Researcher: The target is an F5/8 type C domain-containing protein from Chloroflexota.

Target sequence: MQSVIEHIEYPFAKGSLTSDGIQWSSEVDTTTVDTDVEIDSQLINPPALGALIEVEFGLTAAFKAISSATADLIYKWQARNKGGTWVDLHSAVTKSNIGTTYVEENRSGRFLPVANFNSVPFDLRLILQCNEANEGRARIKNSSYVRLKYAVS

Starting binder: MFKEIKKELLGVYNSLTVVYQAVAKIDSKVRKAAKSKELKKLYKKFKKYVLKAEETLDEANDVVVEMYKIAHEMEMIEKAENGGN

Predicted starting complex, target first:
């Protein structure tokens, strides 16, 4: 019987590798209050498998404030067609009262893609915002991933 | 016949996805606008329903995927009947 649901996994982090092959990306800092700053992005080139119906993710990230004891940070996954406007793929995930010590985030989940990402290349990114100017900082591990789920046509 | 049904089900899936993303966009607008202490309290309640809406749409989408799987199986059976003689 031919499978009707297929999966393709992509690593999501472009940082340099250490000798053991797993490392943290460079730190990314926010500037303007409540304004998107890209932590990392990747061009996804889906094969012609069918309709993209879901994006699963595994995120290993760390968040901190630069000097504040109580910053609120949020992250979101976003996607766009090449040259298009970024679209939020889910509501913000909030990290409240983050101080100057890194807090790790090990989270998996899923979000629904916009239909016009079917069988065409699209950009996928993770963004950070902070409720205090110049206070948000994040990094991700190169073990982070996205996994695309397709309905075979 | 079932090829067309599969296409229609993908249309339903796409419509649910558009609604899902509209909810996320509304959440972002309300979060940024809720600046006072009182408005922030109400936003916390609002966010609870945003999360419920996302969960509900996610569940609906799972159901549509199951319908798609069945329609695909029907298509394969129909092809075998027509091509197998």

Modeller: All structures and effects on binding here are computed predictions, not measurements.

Researcher: The first candidate changes the binder's R to W at position 31 and D to W at position 58. What happens?

Modeller: R31, on helix 1, hydrogen-bonds to target Q129 and lies near the target's like-charged K76. D58, on helix 2, forms a salt bridge with target R110. Predicted affinity decreases, so the start remains the working design. The variant has no reliable placement. The large indole rings may be hard to accommodate, but neither can be blamed separately.

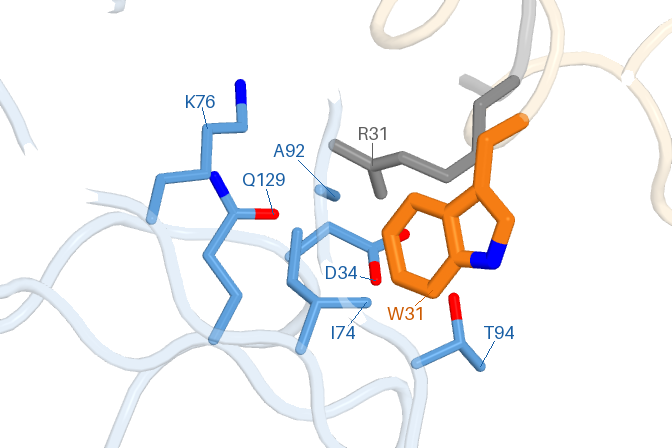
R to W at position 31 near target K76 and Q129, with the old side chain gray, the new one orange and target residues blue. Only one of the repeated predictions is pictured each time, with dashes for its possible hydrogen bonds; the discussion ignores those that don't recur across predictions.

Researcher: What about N to W at position 14 with E to Q at position 54?

Modeller: Binder N14 rests against target A115, and binder E54 hydrogen-bonds to the backbone and side chain of target S91. The pair is predicted to weaken binding, and its docking is uncertain. Tryptophan may crowd the loop, or a neutral amide may accept hydrogen bonds less well than a carboxylate.

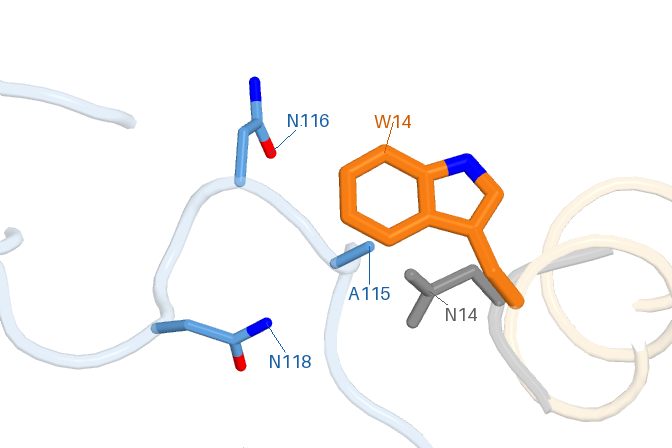
N to W at position 14, overlaid on the working design's pose beside target A115, N116 and N118.

Researcher: And R to L at position 31 with K to Y at position 32?

Modeller: R31 reaches target Q129, while K32 hydrogen-bonds to the backbone of target D34. This is a predicted loss, with no trustworthy geometry. These polar partners may prefer long, flexible donors.

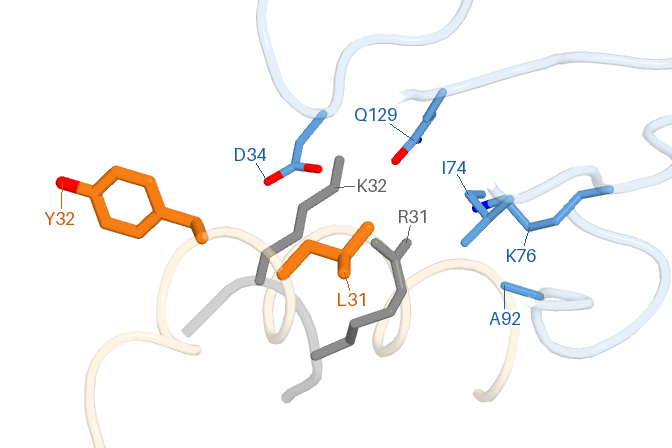
R to L at position 31 and K to Y at position 32, overlaid on the working design's pose near target D34, K76 and Q129.

Researcher: How does Q to V at position 21 fare with R to T at position 31?

Modeller: Q21 lies against target V87, L89 and V114 and hydrogen-bonds to the target's L112 backbone; R31 bonds to target Q129. Predicted binding is reduced. New contacts cannot be assigned, but the shorter, branched side chains probably fall short of those partners.

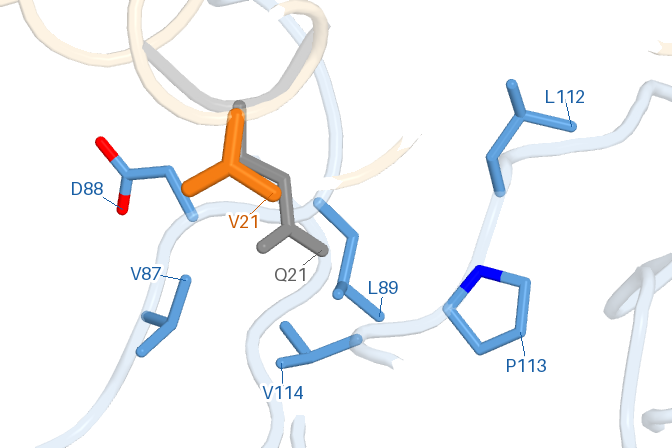
Q to V at position 21, overlaid on the working design's pose among target V87, L89, L112 and V114.

Researcher: What of N to D at position 14 with K to E at position 47?

Modeller: N14 touches target A115, and K47 hydrogen-bonds to target S91 and the A92 backbone. Predicted affinity decreases, and the binder's position is unresolved. Glutamate cannot replace lysine as a donor, which may matter, though the new charge at position 14 could also contribute.

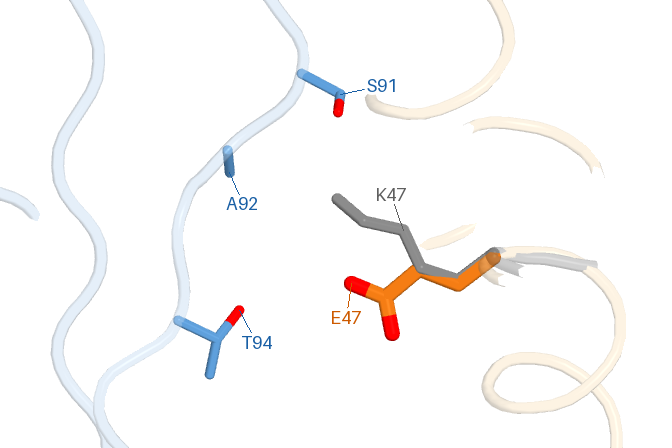
K to E at position 47, overlaid on the working design's pose near target S91, A92 and T94.

Researcher: And L to I at position 51 with M to H at position 76?

Modeller: On helix 2, L51 only grazes target S91, and M76 makes no lasting contact. Predicted binding is essentially unchanged, so the start stays. Neither new residue engages the target steadily, which probably explains the indifference.

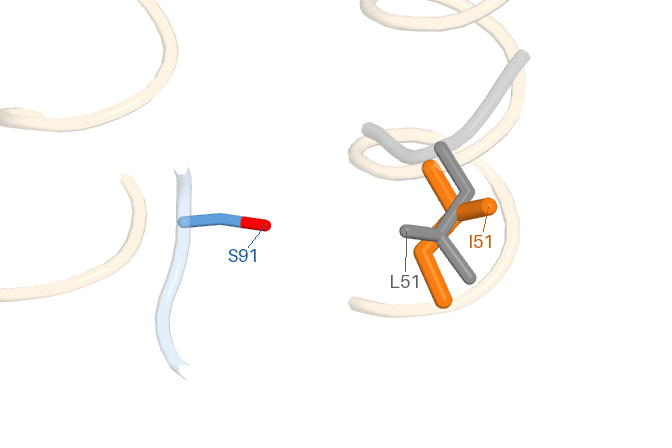
L to I at position 51 near target S91.

Researcher: What does D to L at position 58 do?

Modeller: It removes the aspartate that pairs with target R110. Predicted affinity increases, and this becomes the working design. L58 nestles against target R110, F111 and L112. Binder Y20 also gains contact with target F111, and binder N61 hydrogen-bonds to the backbone of target I53. Covering this largely nonpolar patch seems worth more than the salt bridge, since even arginine offers a hydrocarbon stem for packing.

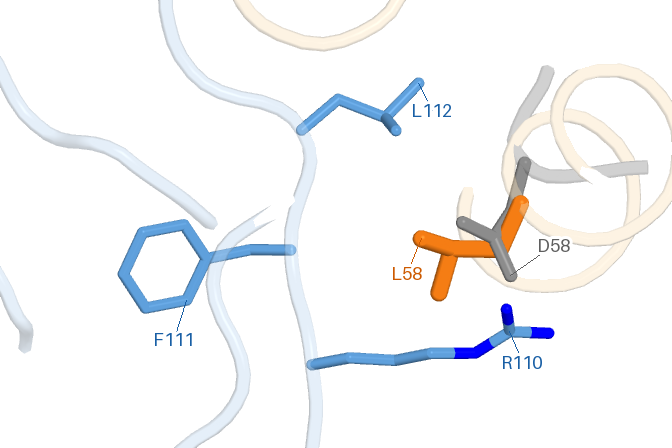
D to L at position 58 beside target R110, F111 and L112.

Researcher: How about A to Q at position 24 with K to Y at position 69?

Modeller: A24, on helix 1, sits against target H90 and S91; K69, on helix 2, leans on target I5. The predicted loss is large, and neither substitution is kept. No dependable arrangement emerges. Glutamine may not fit where a methyl group meets the loop, though the tyrosine could share the blame.

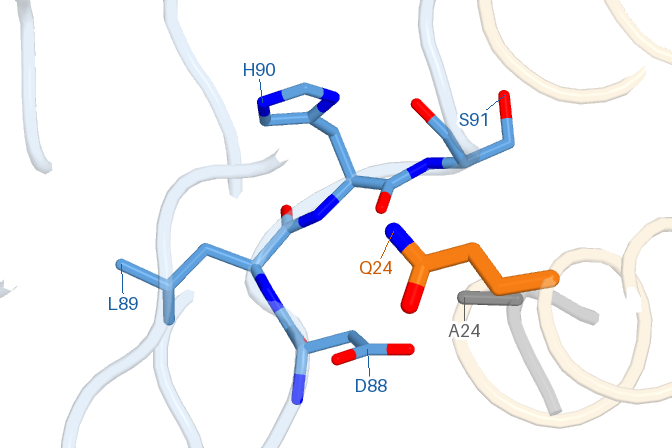
A to Q at position 24 near target H90 and S91.

Researcher: What about S to D at position 28 with E to D at position 59?

Modeller: S28, on helix 1, only brushes target K76 and D88, and E59, on helix 2, hardly reaches target R110. The result is a predicted gain, and both substitutions carry forward. D28 forms a salt bridge with target K76, despite the nearby negative D88, and D59 forms one with target R110. Binder R31 also settles against target A92. Better charge pairing is the likely reason, though the credit cannot be divided.

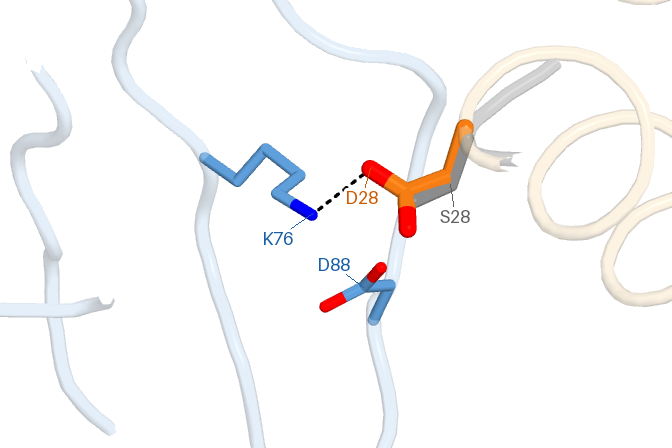
S to D at position 28 near target K76 and D88.

Researcher: And Q to M at position 21 with K to Y at position 47?

Modeller: Q21 now rests on target V114, while K47 still bonds to target S91 and A92. Predicted affinity decreases sharply, and the docking becomes uncertain. Methionine lacks glutamine's polar amide, and a rigid tyrosine may not reproduce lysine's hydrogen bonds; either could be responsible.

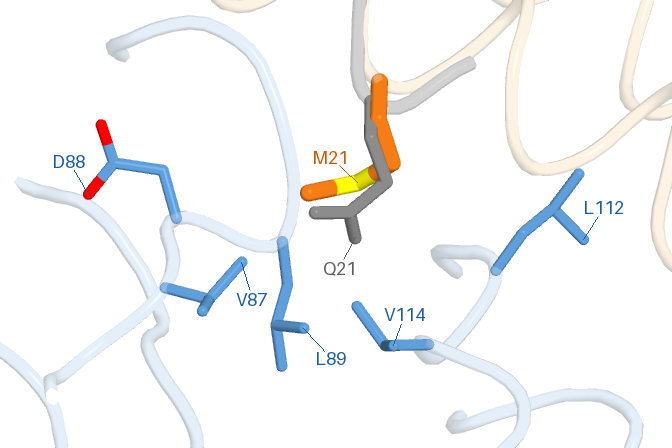
Q to M at position 21 among target V87, L89, L112 and V114.

Researcher: What happens with L to F at position 57?

Modeller: L57, on helix 2, just skims target L112. Predicted binding is about the same, so leucine stays. Phenylalanine makes equally marginal contact, suggesting that extra bulk here finds little to cover.

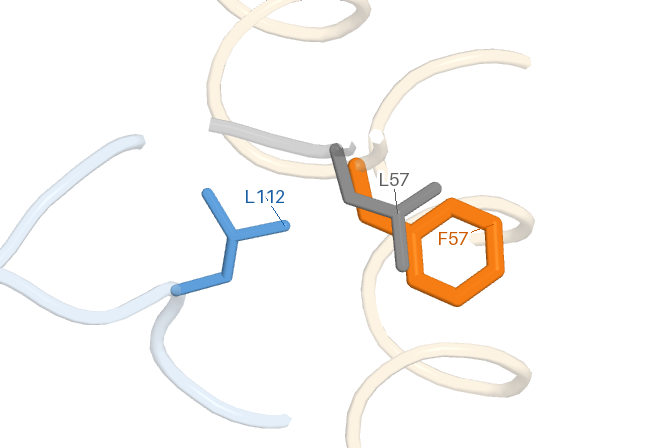
L to F at position 57 near target L112.

Researcher: And L to G at position 58?

Modeller: L58 covers target R110, F111 and L112. The substitution is predicted to weaken binding and is dropped. Glycine holds no lasting contact, and binder Y68 loses its hydrogen bond to the backbone of target V152. This suggests that leucine's packing matters, although glycine may also loosen the helix.

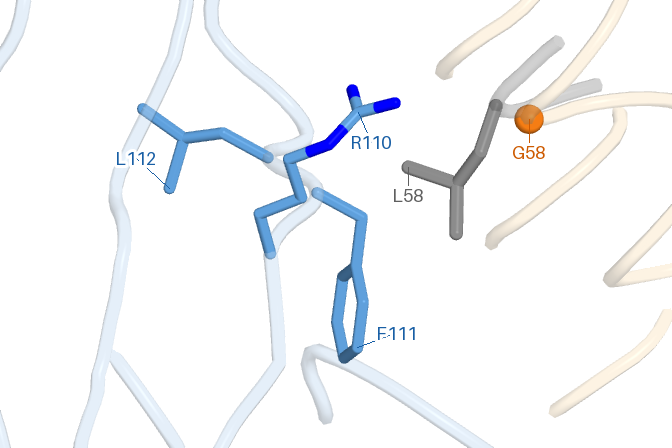
L to G at position 58 beside target R110, F111 and L112.

Researcher: What does Q to W at position 21 do?

Modeller: It replaces the glutamine lying against target V114. Predicted binding is greatly reduced, and the binder cannot be placed reliably. The indole is probably too bulky for the space between the target's loops.

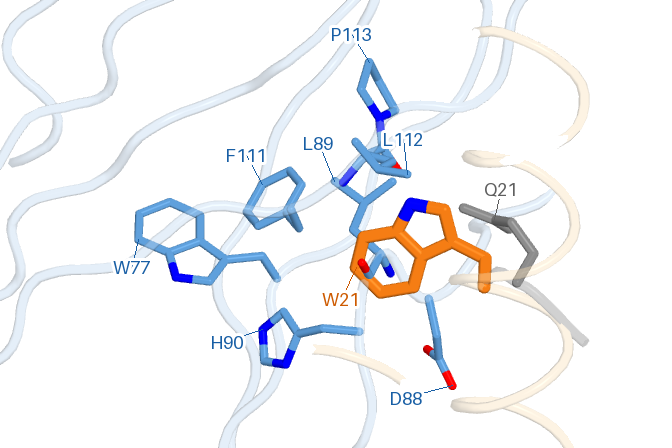
Q to W at position 21, overlaid on the working design's pose near target L89, H90, L112 and P113.

Researcher: How does L to Y at position 16 fare?

Modeller: L16, on helix 1, has only glancing contact with target L112. Predicted affinity holds roughly level, and the working design stays. Tyrosine also scarcely reaches that leucine, so this position seems peripheral.

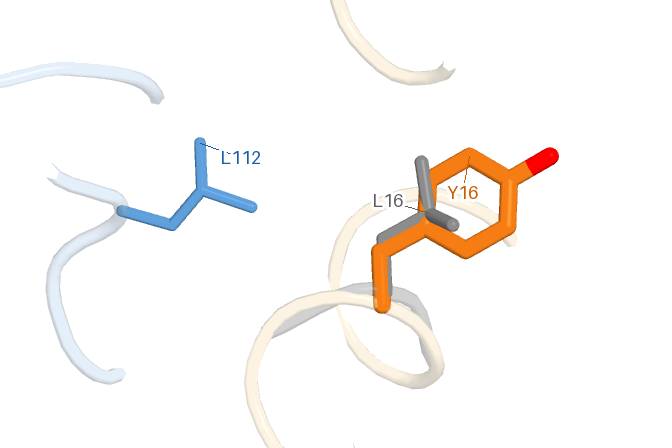
L to Y at position 16 near target L112.

Researcher: What of A to Y at position 24 with D to N at position 27?

Modeller: A24 meets target H90 and S91, and D27, a helical turn along, also touches that serine. This brings a large predicted loss, with no credible placement. As with glutamine, crowding at position 24 is plausible, but neither candidate isolates it.

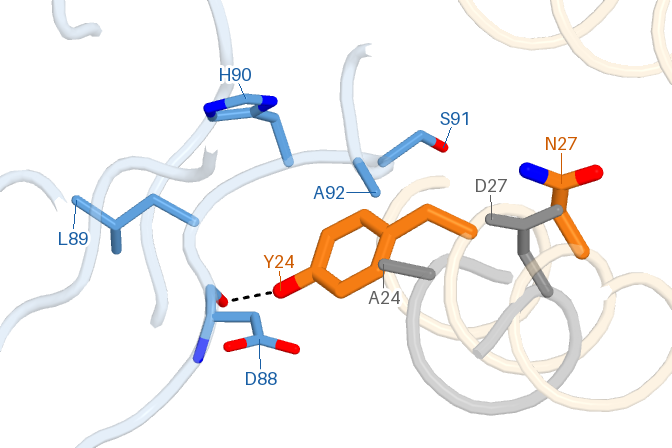
A to Y at position 24 and D to N at position 27 near target H90, S91 and A92.

Researcher: And Y to M at position 13 with T to A at position 17?

Modeller: Both are on helix 1. Y13 lies against target L52, I53 and P113 and hydrogen-bonds to the L52 backbone; T17 touches target P113. Predicted binding is greatly improved, and both enter the working design. M13 rests on target I53, and A17 tucks against target L112, P113 and V114. Binder N14 and Y20 gain hydrogen bonds to the backbones of target A115 and R110, respectively, while binder D59 loses its salt bridge and N61 its bond to target I53. Smaller side chains may let the helix sit closer, though their separate contributions are unknown.

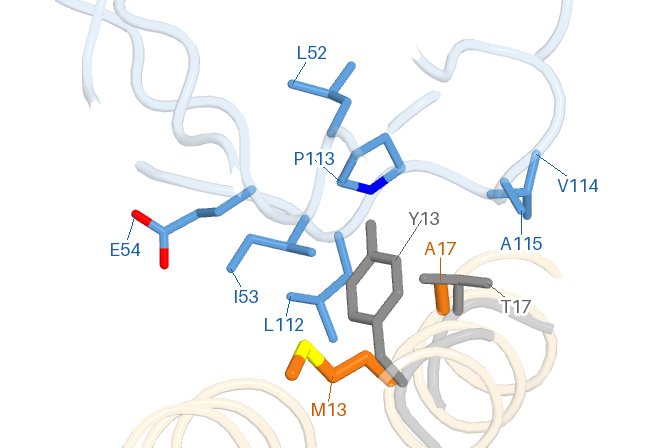
Y to M at position 13 and T to A at position 17 near target I53, L112, P113 and V114.

Researcher: What about V to Y at position 65?

Modeller: V65, on helix 2, contacts target I5. Predicted binding is practically unchanged, so valine stays. Tyrosine spreads across target I5, I53, K149 and A151, and binder N61 regains its backbone bond to target I53, while binder K69 leaves target I5. The contacts do not explain why this wider footprint brings no benefit.

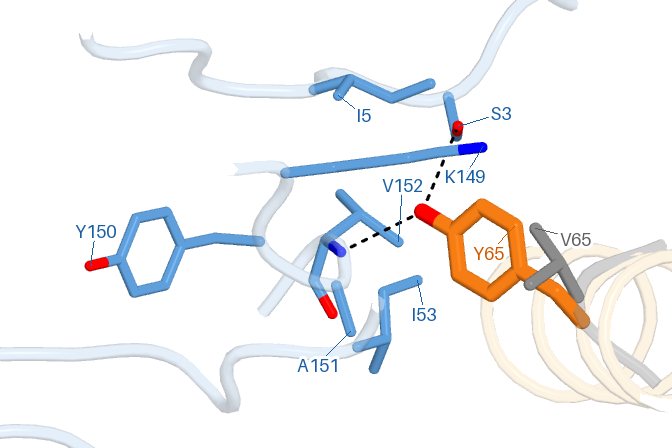
V to Y at position 65 near target I5, I53, K149 and A151.

Researcher: Which design ranks best overall?

Modeller: The one carrying M13, A17, D28, L58 and D59. Its predicted binding is far better than the start's, and its interface is modelled with confidence.

Final binder: MFKEIKKELLGVMNSLAVVYQAVAKIDDKVRKAAKSKELKKLYKKFKKYVLKAEETLLDANDVVVEMYKIAHEMEMIEKAENGGN

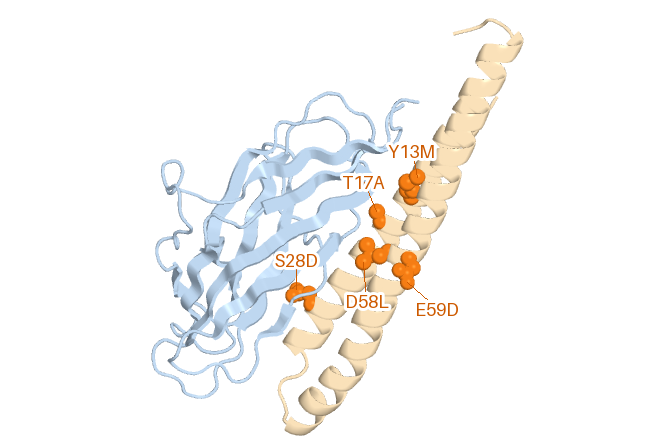
The final complex, with the target pale blue, the binder pale orange and side chains that differ from the start as orange spheres.

Researcher: What does this target want from a binder?

Modeller: The predictions favor close, largely nonpolar packing along target R110 to V114, supplied by binder L58, Y20 and a small A17, with M13 on target I53. Leucine at position 58 has the clearest individual support; M13 and A17 are supported as a pair. So are the aspartates at positions 28 and 59, of which only D28 keeps its salt bridge, to target K76.

They also favor keeping the binder's small A24 and hydrogen-bonding K47 and E54 against the target's S91 loop, along with polar N14 and long R31, although that evidence comes from paired substitutions. Position 21 fares best as glutamine. The changes to avoid are tryptophan there, glycine at position 58 and probably bulk at position 24, while aromatic rings at positions 16, 57 and 65 bring no predicted gain.